Scientist: How does a nanobody grip a surface where aromatic rings and leucines lie among charged and polar side chains? That is the problem posed by this LRRCT domain-containing protein from Actinopteri.

The target is: MRLLSALLLLLLLRSTEPRKGGRNRERGRARGKGRANAVKRQTSECKEYMEAGEKYLDCQDRQLTGVQQHWPEDIHHLLLARNKIQVLRDNTFSQFKNLKSLDLQQNELYMVEEEAFAGLGQLTTLLLQHNQMKTASEEHLLPLPNLRYLRLYDNPWDCRCSLDSLVRTLQVPSNRNLGNYAKCSEPDALRGQKLKKMRPELLCAEDGEGHLPGQKPQEGQGSLPKPPPIKKYPDANSLCHTYMFPKPMLDCKSKGKL

The starting nanobody is: EVQLVESGGGLVQTGGSLRLSCTASGSISKYFDLGWYRQVPGTQYELVAGIDTFGSAIYEDSVKGRFTISRDNAKNTLYLQMNSLKPEDTGMYYCAGFSYSPGFDSWGQGTQVTVSS

In silico complex, binder last:
């Protein structure tokens, strides 16, 4: 009795698909072609969704090499993690005027042009961890006055004089959540030093040696950018939005009331 | 509003082990970072270990090789396996999640870890 019932259930489960299989064979050519097209579109298309009144474009895990011009401009969050983006050109994101977060983690970034983040005046979160970046400067951050979270760890930072402006910017006391845990990969003497904790004067020590004024590596050909003067820091408003403290923004406001 | 609840803290002798758990009331996939933080009384909070949505982890240098962070998205749970515990690991341990949407970060109430000599 129980064995016959179990066998009958197994036969019923097996029979629910074969009838569709036969008719699917006639539609199989059309469905096969349509399925191939659907799979191709789904793997190339980003997924748009709403969360808490904010618009997300999920482009994660799509083997992308760049940003596409046809993407919706009104998005608040652009998720580009786990792609193959190597270079960010000037104005790559300027169409996204409402963008609050940009997630570029786990790409292959090795070059970011100076104006790559132009037009992102609303951006609060920039995730650049797990890339191949050797250098950057404060010029990359000048378009980002509202930046609260910047992740730069697990990049092969080359801690030489060209990194001076970035390191100085990260060490401004109001920038508590910018670049935490990022470490030098080179030179050997500085390897493992945290960009937020190191002494900036160590960055230019080698540039004070020998024939610096005319014998720098091939400048302007994508090697070392010149360290710009430190011009502008995110304002004190960023202190009230730190994620590093379980006690909330009251500590920021309490200090302001002192 | 997602709530985070820690468990697994307690008293342990030097060289012992503990496993901390952090269970969320909702999806943890909305966080770009999840982490364990600790505070020794009278000090600032420090990151112990962090993990992203893809399972990539970072560790504070003092715990590297002894602690392992992990996540189970299906259970909305974050773990910290703590091995070879030392007295300097004593503190309040907090689970935290950081959202892409500003102002939707979440923090747990904390769980005490005490390592006796």

Colleague: It has to cover the greasy parts while giving the polar groups partners. All the structures and outcomes here are computed, so they are plausible but untested. Numbering runs sequentially along each chain, not by an antibody scheme.

Scientist: With the starting nanobody as the template, what does p.Ile58Ala/p.Ser99Ala/p.Pro102Val do?

Colleague: It is predicted to bind much more weakly. In CDR2, Ile58 lies against the target's Tyr153 and Tyr181, which alanine cannot reach. In CDR3, position 99 has no lasting contact either way, and valine loses Pro102's faint ones. Framework salt bridges to the target's Lys183 and Lys194 also go. No single substitution can take the blame.

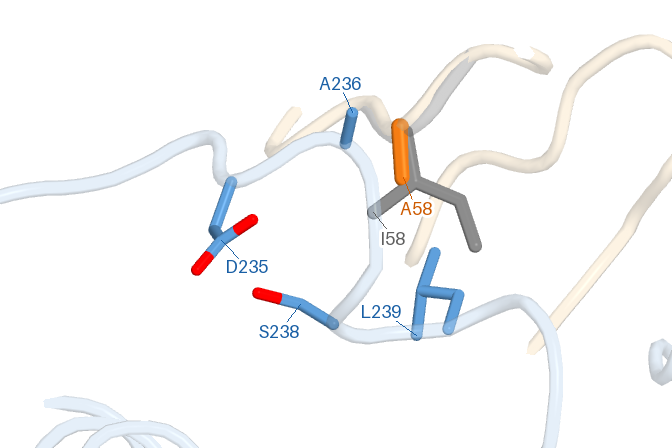
Here p.Ile58Ala appears near target Asp235, Ala236, Ser238 and Leu239, with the old binder laid onto the new pose (old side chain gray, new orange, target blue). Each close-up shows one of several predicted models, with close polar atoms joined by dashes; a bond that most other predictions lack is treated as absent in the text.

Scientist: What about p.Asp33Glu in CDR1?

Colleague: Tighter binding is predicted, and this becomes the template. Glutamate keeps aspartate's salt bridge to the target's Arg151 and adds a hydrogen bond to Tyr153. The extra methylene probably lets the acid reach both.

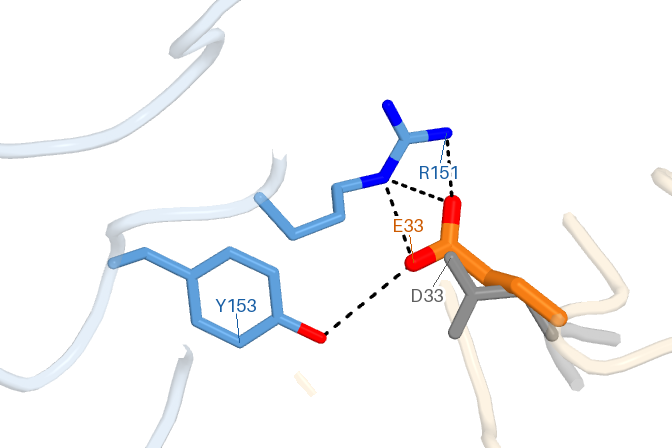
The p.Asp33Glu site is shown with target Arg151 and Tyr153.

Scientist: And p.Phe54Tyr/p.Phe98Tyr/p.Ser99Gly?

Colleague: That design is predicted to bind more weakly. In CDR2, Tyr54 keeps phenylalanine's packing and hydrogen-bonds to the target's Gln60, but loses a backbone bond to Arg82. Position 98 still rests on the target's Tyr149, and 99 stays free. Glu33 also loses its bond to Tyr153. Glycine may loosen CDR3, but the effects cannot be separated.

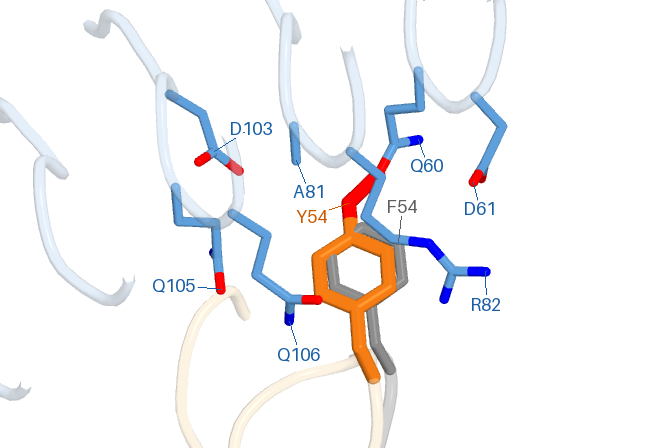
Target Gln60, Ala81, Arg82 and Gln105 are drawn around p.Phe54Tyr.

Scientist: What happens with p.Ile58Ala alone?

Colleague: The prediction is weaker binding. Packing against the target's Tyr153 and Tyr181 vanishes, as does Glu33's hydrogen bond. Those rings seem to need more than a methyl group to cover them.

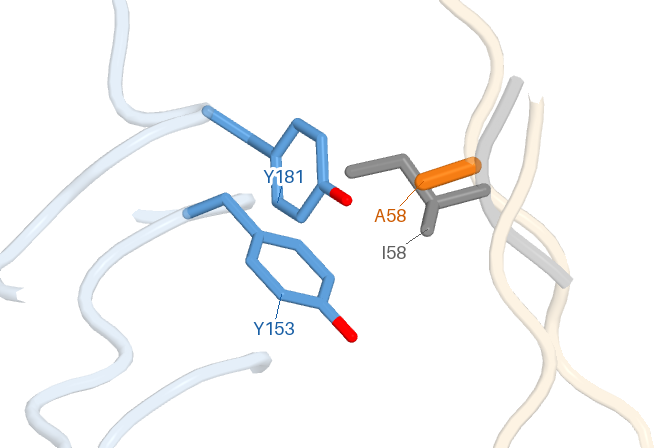
The p.Ile58Ala site is shown beside target Tyr153 and Tyr181.

Scientist: How does p.Thr53Gln in CDR2 fare?

Colleague: Predicted binding is essentially unchanged, so the template stays. Threonine has no stable partner, whereas glutamine hydrogen-bonds to the target's Asp103. However, the binder's Phe54 slips off Gln60 and its Ser56 loses a bond to Gln106, perhaps cancelling the gain.

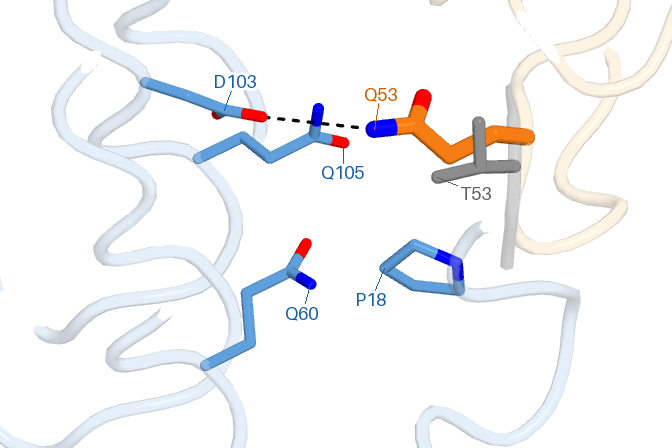
Target Gln60, Asp103 and Gln105 accompany p.Thr53Gln.

Scientist: And p.Phe32Trp/p.Thr53Gln/p.Ser99Ala?

Colleague: This is predicted to bind more tightly, and all three substitutions enter the template. In CDR1, Trp32 covers the target's Thr125, Leu127 and Tyr149 as phenylalanine does, and also reaches Arg151. Gln53 bonds to Asp103, while Ala99 has no steady partner. The larger ring plausibly helps offset lost hydrogen bonds, including Glu33's, but its share is not isolated.

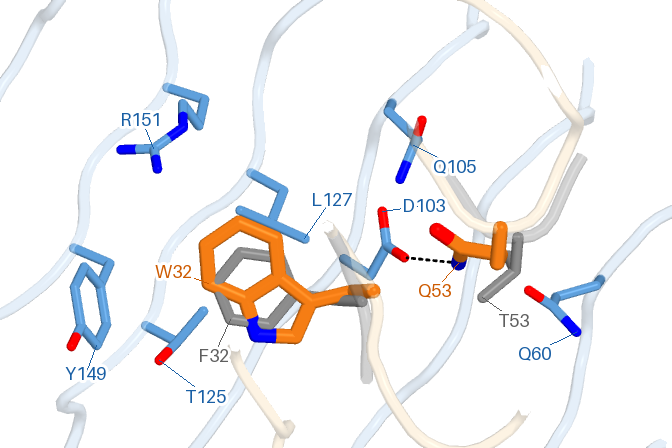
The substitutions p.Phe32Trp/p.Thr53Gln are shown with target Asp103, Thr125, Leu127, Tyr149 and Arg151.

Scientist: What comes of p.Asp52Pro/p.Gln53Arg/p.Ser56His, all in CDR2?

Colleague: Far weaker binding is predicted. In the template, Gln53 bonds to the target's Asp103, while Asp52 and Ser56 only graze the area around His130. The new design has no reliable placement, so its contacts cannot be read. Proline might distort the loop, but that is a guess.

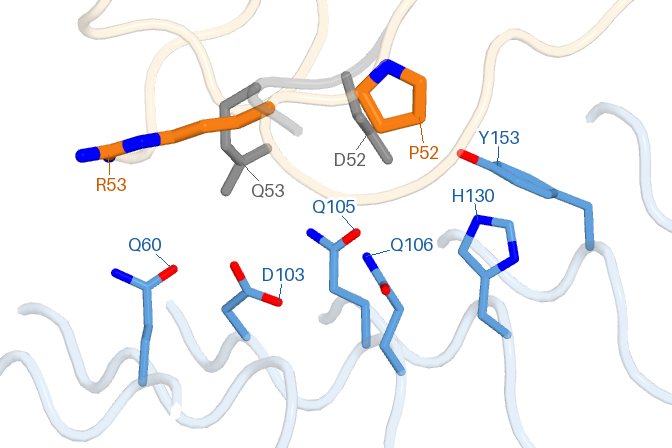
Target Asp103, Gln105, Gln106 and His130 are drawn with p.Asp52Pro/p.Gln53Arg.

Scientist: And p.Asp52His?

Colleague: It is predicted to bind much more weakly. Where aspartate only brushes the target's Gln105, Gln106 and His130, histidine packs against His130 and hydrogen-bonds to it. These added contacts do not explain the loss. Aspartate may help shape CDR2.

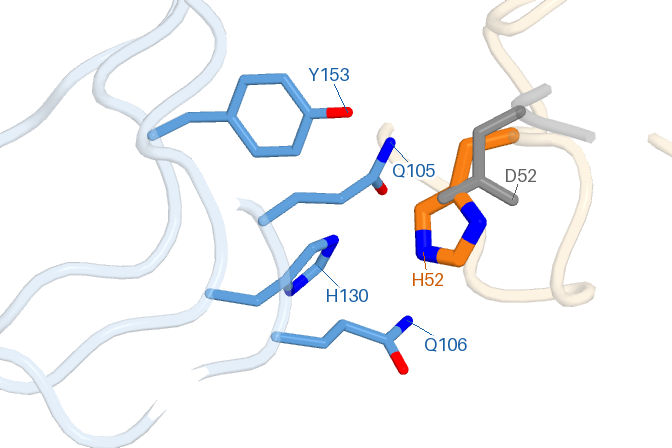
The p.Asp52His site is shown with target Gln105, Gln106 and His130.

Scientist: What of p.Trp32Phe/p.Ser56Arg/p.Tyr100Trp?

Colleague: Weaker binding is expected. Phe32 gives up the target's Arg151. In CDR3, Trp100 keeps much of tyrosine's packing but loses its hydrogen bond to the target's Asp103. Arg56 gains a bond to Gln106 and packing on His130, apparently too little to compensate.

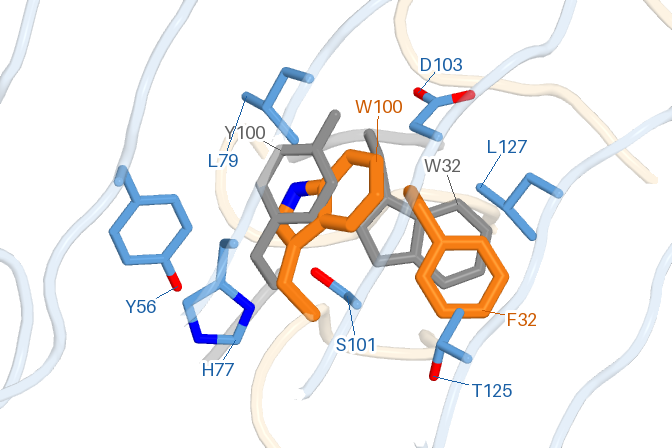
Target Tyr56, His77, Leu79, Asp103, Thr125 and Leu127 are drawn around p.Trp32Phe/p.Tyr100Trp.

Scientist: How about p.Trp32Phe/p.Gln53Ser/p.Ala99Ser?

Colleague: This too is predicted to bind more weakly. Phe32 retains the target's Thr125 and Leu127 but loses Tyr149 and Arg151. Ser53 falls short of Asp103, and position 99 stays out of contact. That fits a preference for tryptophan at 32 without proving it.

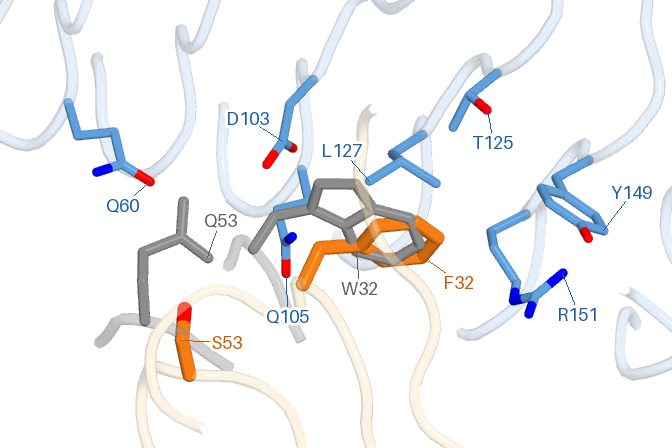
The substitutions p.Trp32Phe/p.Gln53Ser appear with target Asp103, Thr125, Leu127, Tyr149 and Arg151.

Scientist: And p.Glu33Tyr/p.Ile58Met/p.Asp105Met?

Colleague: Predicted binding is far weaker. Tyr33 cannot form the salt bridge and merely skims the target's Arg151. Met58 still covers Tyr153 and Tyr181. In CDR3, Asp105 both packs against and hydrogen-bonds to the target's Tyr149, whereas methionine keeps only a backbone bond. Losing two acids is a likely cause.

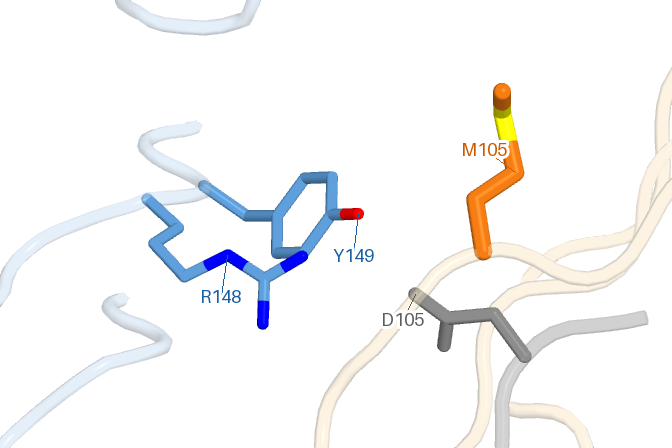
The p.Asp105Met site is shown with target Arg148 and Tyr149.

Scientist: What does p.Tyr100Arg do?

Colleague: It is predicted to bind more weakly. Arginine turns the hydrogen bond with the target's Asp103 into a salt bridge and keeps Leu79, but leaves the target's Tyr56, His77 and Ser101. A charge pair seems a poor trade for the ring's broad coverage.

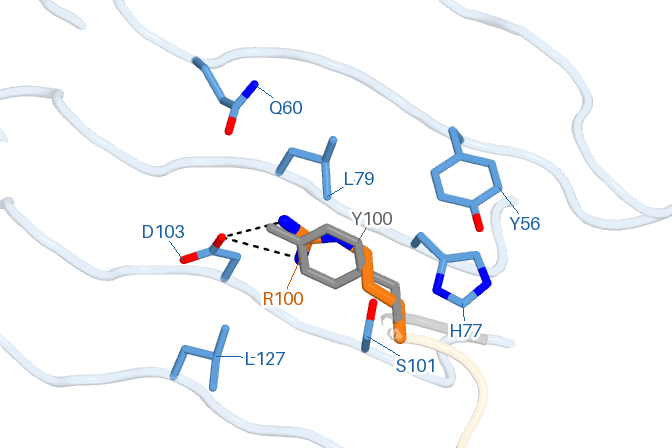
Target Tyr56, His77, Leu79, Ser101 and Asp103 surround p.Tyr100Arg.

Scientist: And p.Glu33Val?

Colleague: Much weaker binding is predicted. The salt bridge to the target's Arg151 disappears and the nanobody docks differently, with Val33 against the target's Leu10. This suggests that the acid anchors the pose.

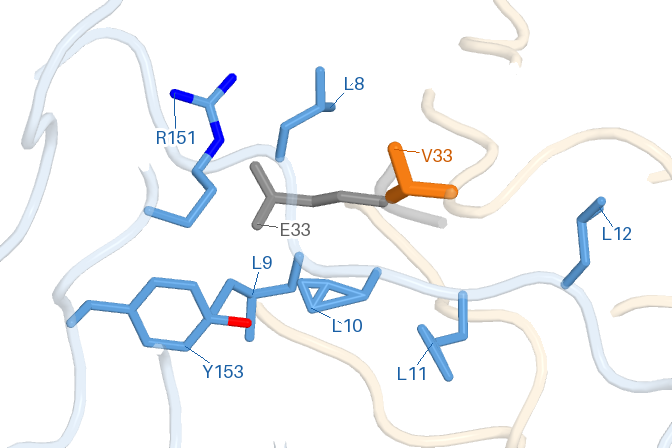
The p.Glu33Val site is shown with target Leu10, Arg151 and Tyr153.

Scientist: What about p.Ser101Lys in CDR3?

Colleague: It is predicted to bind about as tightly, and the template stands. Serine hydrogen-bonds to the target's Glu54, while lysine forms a salt bridge there and bonds to Ala52's backbone. Desolvating and ordering a long, charged side chain may use up the gain.

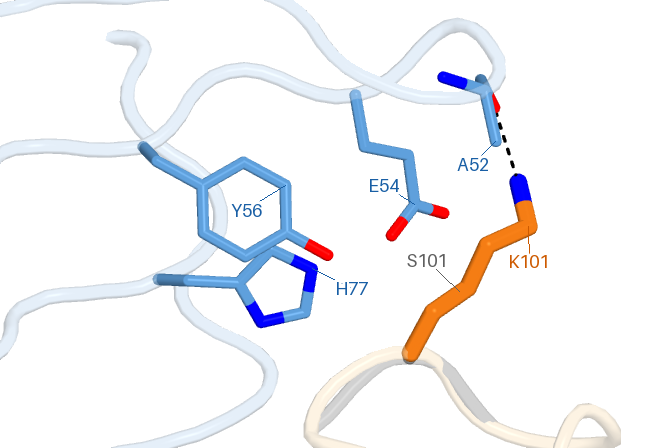
Target Ala52 and Glu54 are drawn beside p.Ser101Lys.

Scientist: Which design comes out best?

Colleague: The one carrying p.Phe32Trp/p.Asp33Glu/p.Thr53Gln/p.Ser99Ala. It is predicted to bind much more tightly than the starting nanobody, with a confidently modelled interface.

Its sequence is: EVQLVESGGGLVQTGGSLRLSCTASGSISKYWELGWYRQVPGTQYELVAGIDQFGSAIYEDSVKGRFTISRDNAKNTLYLQMNSLKPEDTGMYYCAGFAYSPGFDSWGQGTQVTVSS

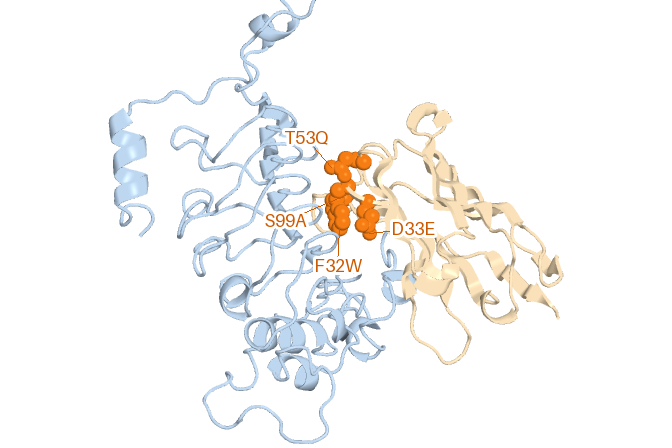
The whole complex has the target in pale blue and the binder in pale orange, with side chains that differ from the start as orange spheres.

Scientist: So what does this target want from a binder?

Colleague: The predictions favor an acid at binder position 33, preferably glutamate, facing the target's Arg151. They favor Tyr100 spanning the target's Tyr56, His77 and Leu79 while bonding to Asp103, and a sizeable hydrophobic residue such as Ile58 over Tyr153 and Tyr181. A large aromatic at 32, probably tryptophan, suits the patch around Leu127. The binder's Phe54, Phe98 and Asp105 complete the interface, though they change only in combinations, and position 101 accepts serine or lysine. The predictions argue against removing the acid at 33, trimming 58 to alanine, or placing histidine at 52 or arginine at 100, even where that adds a hydrogen bond or salt bridge.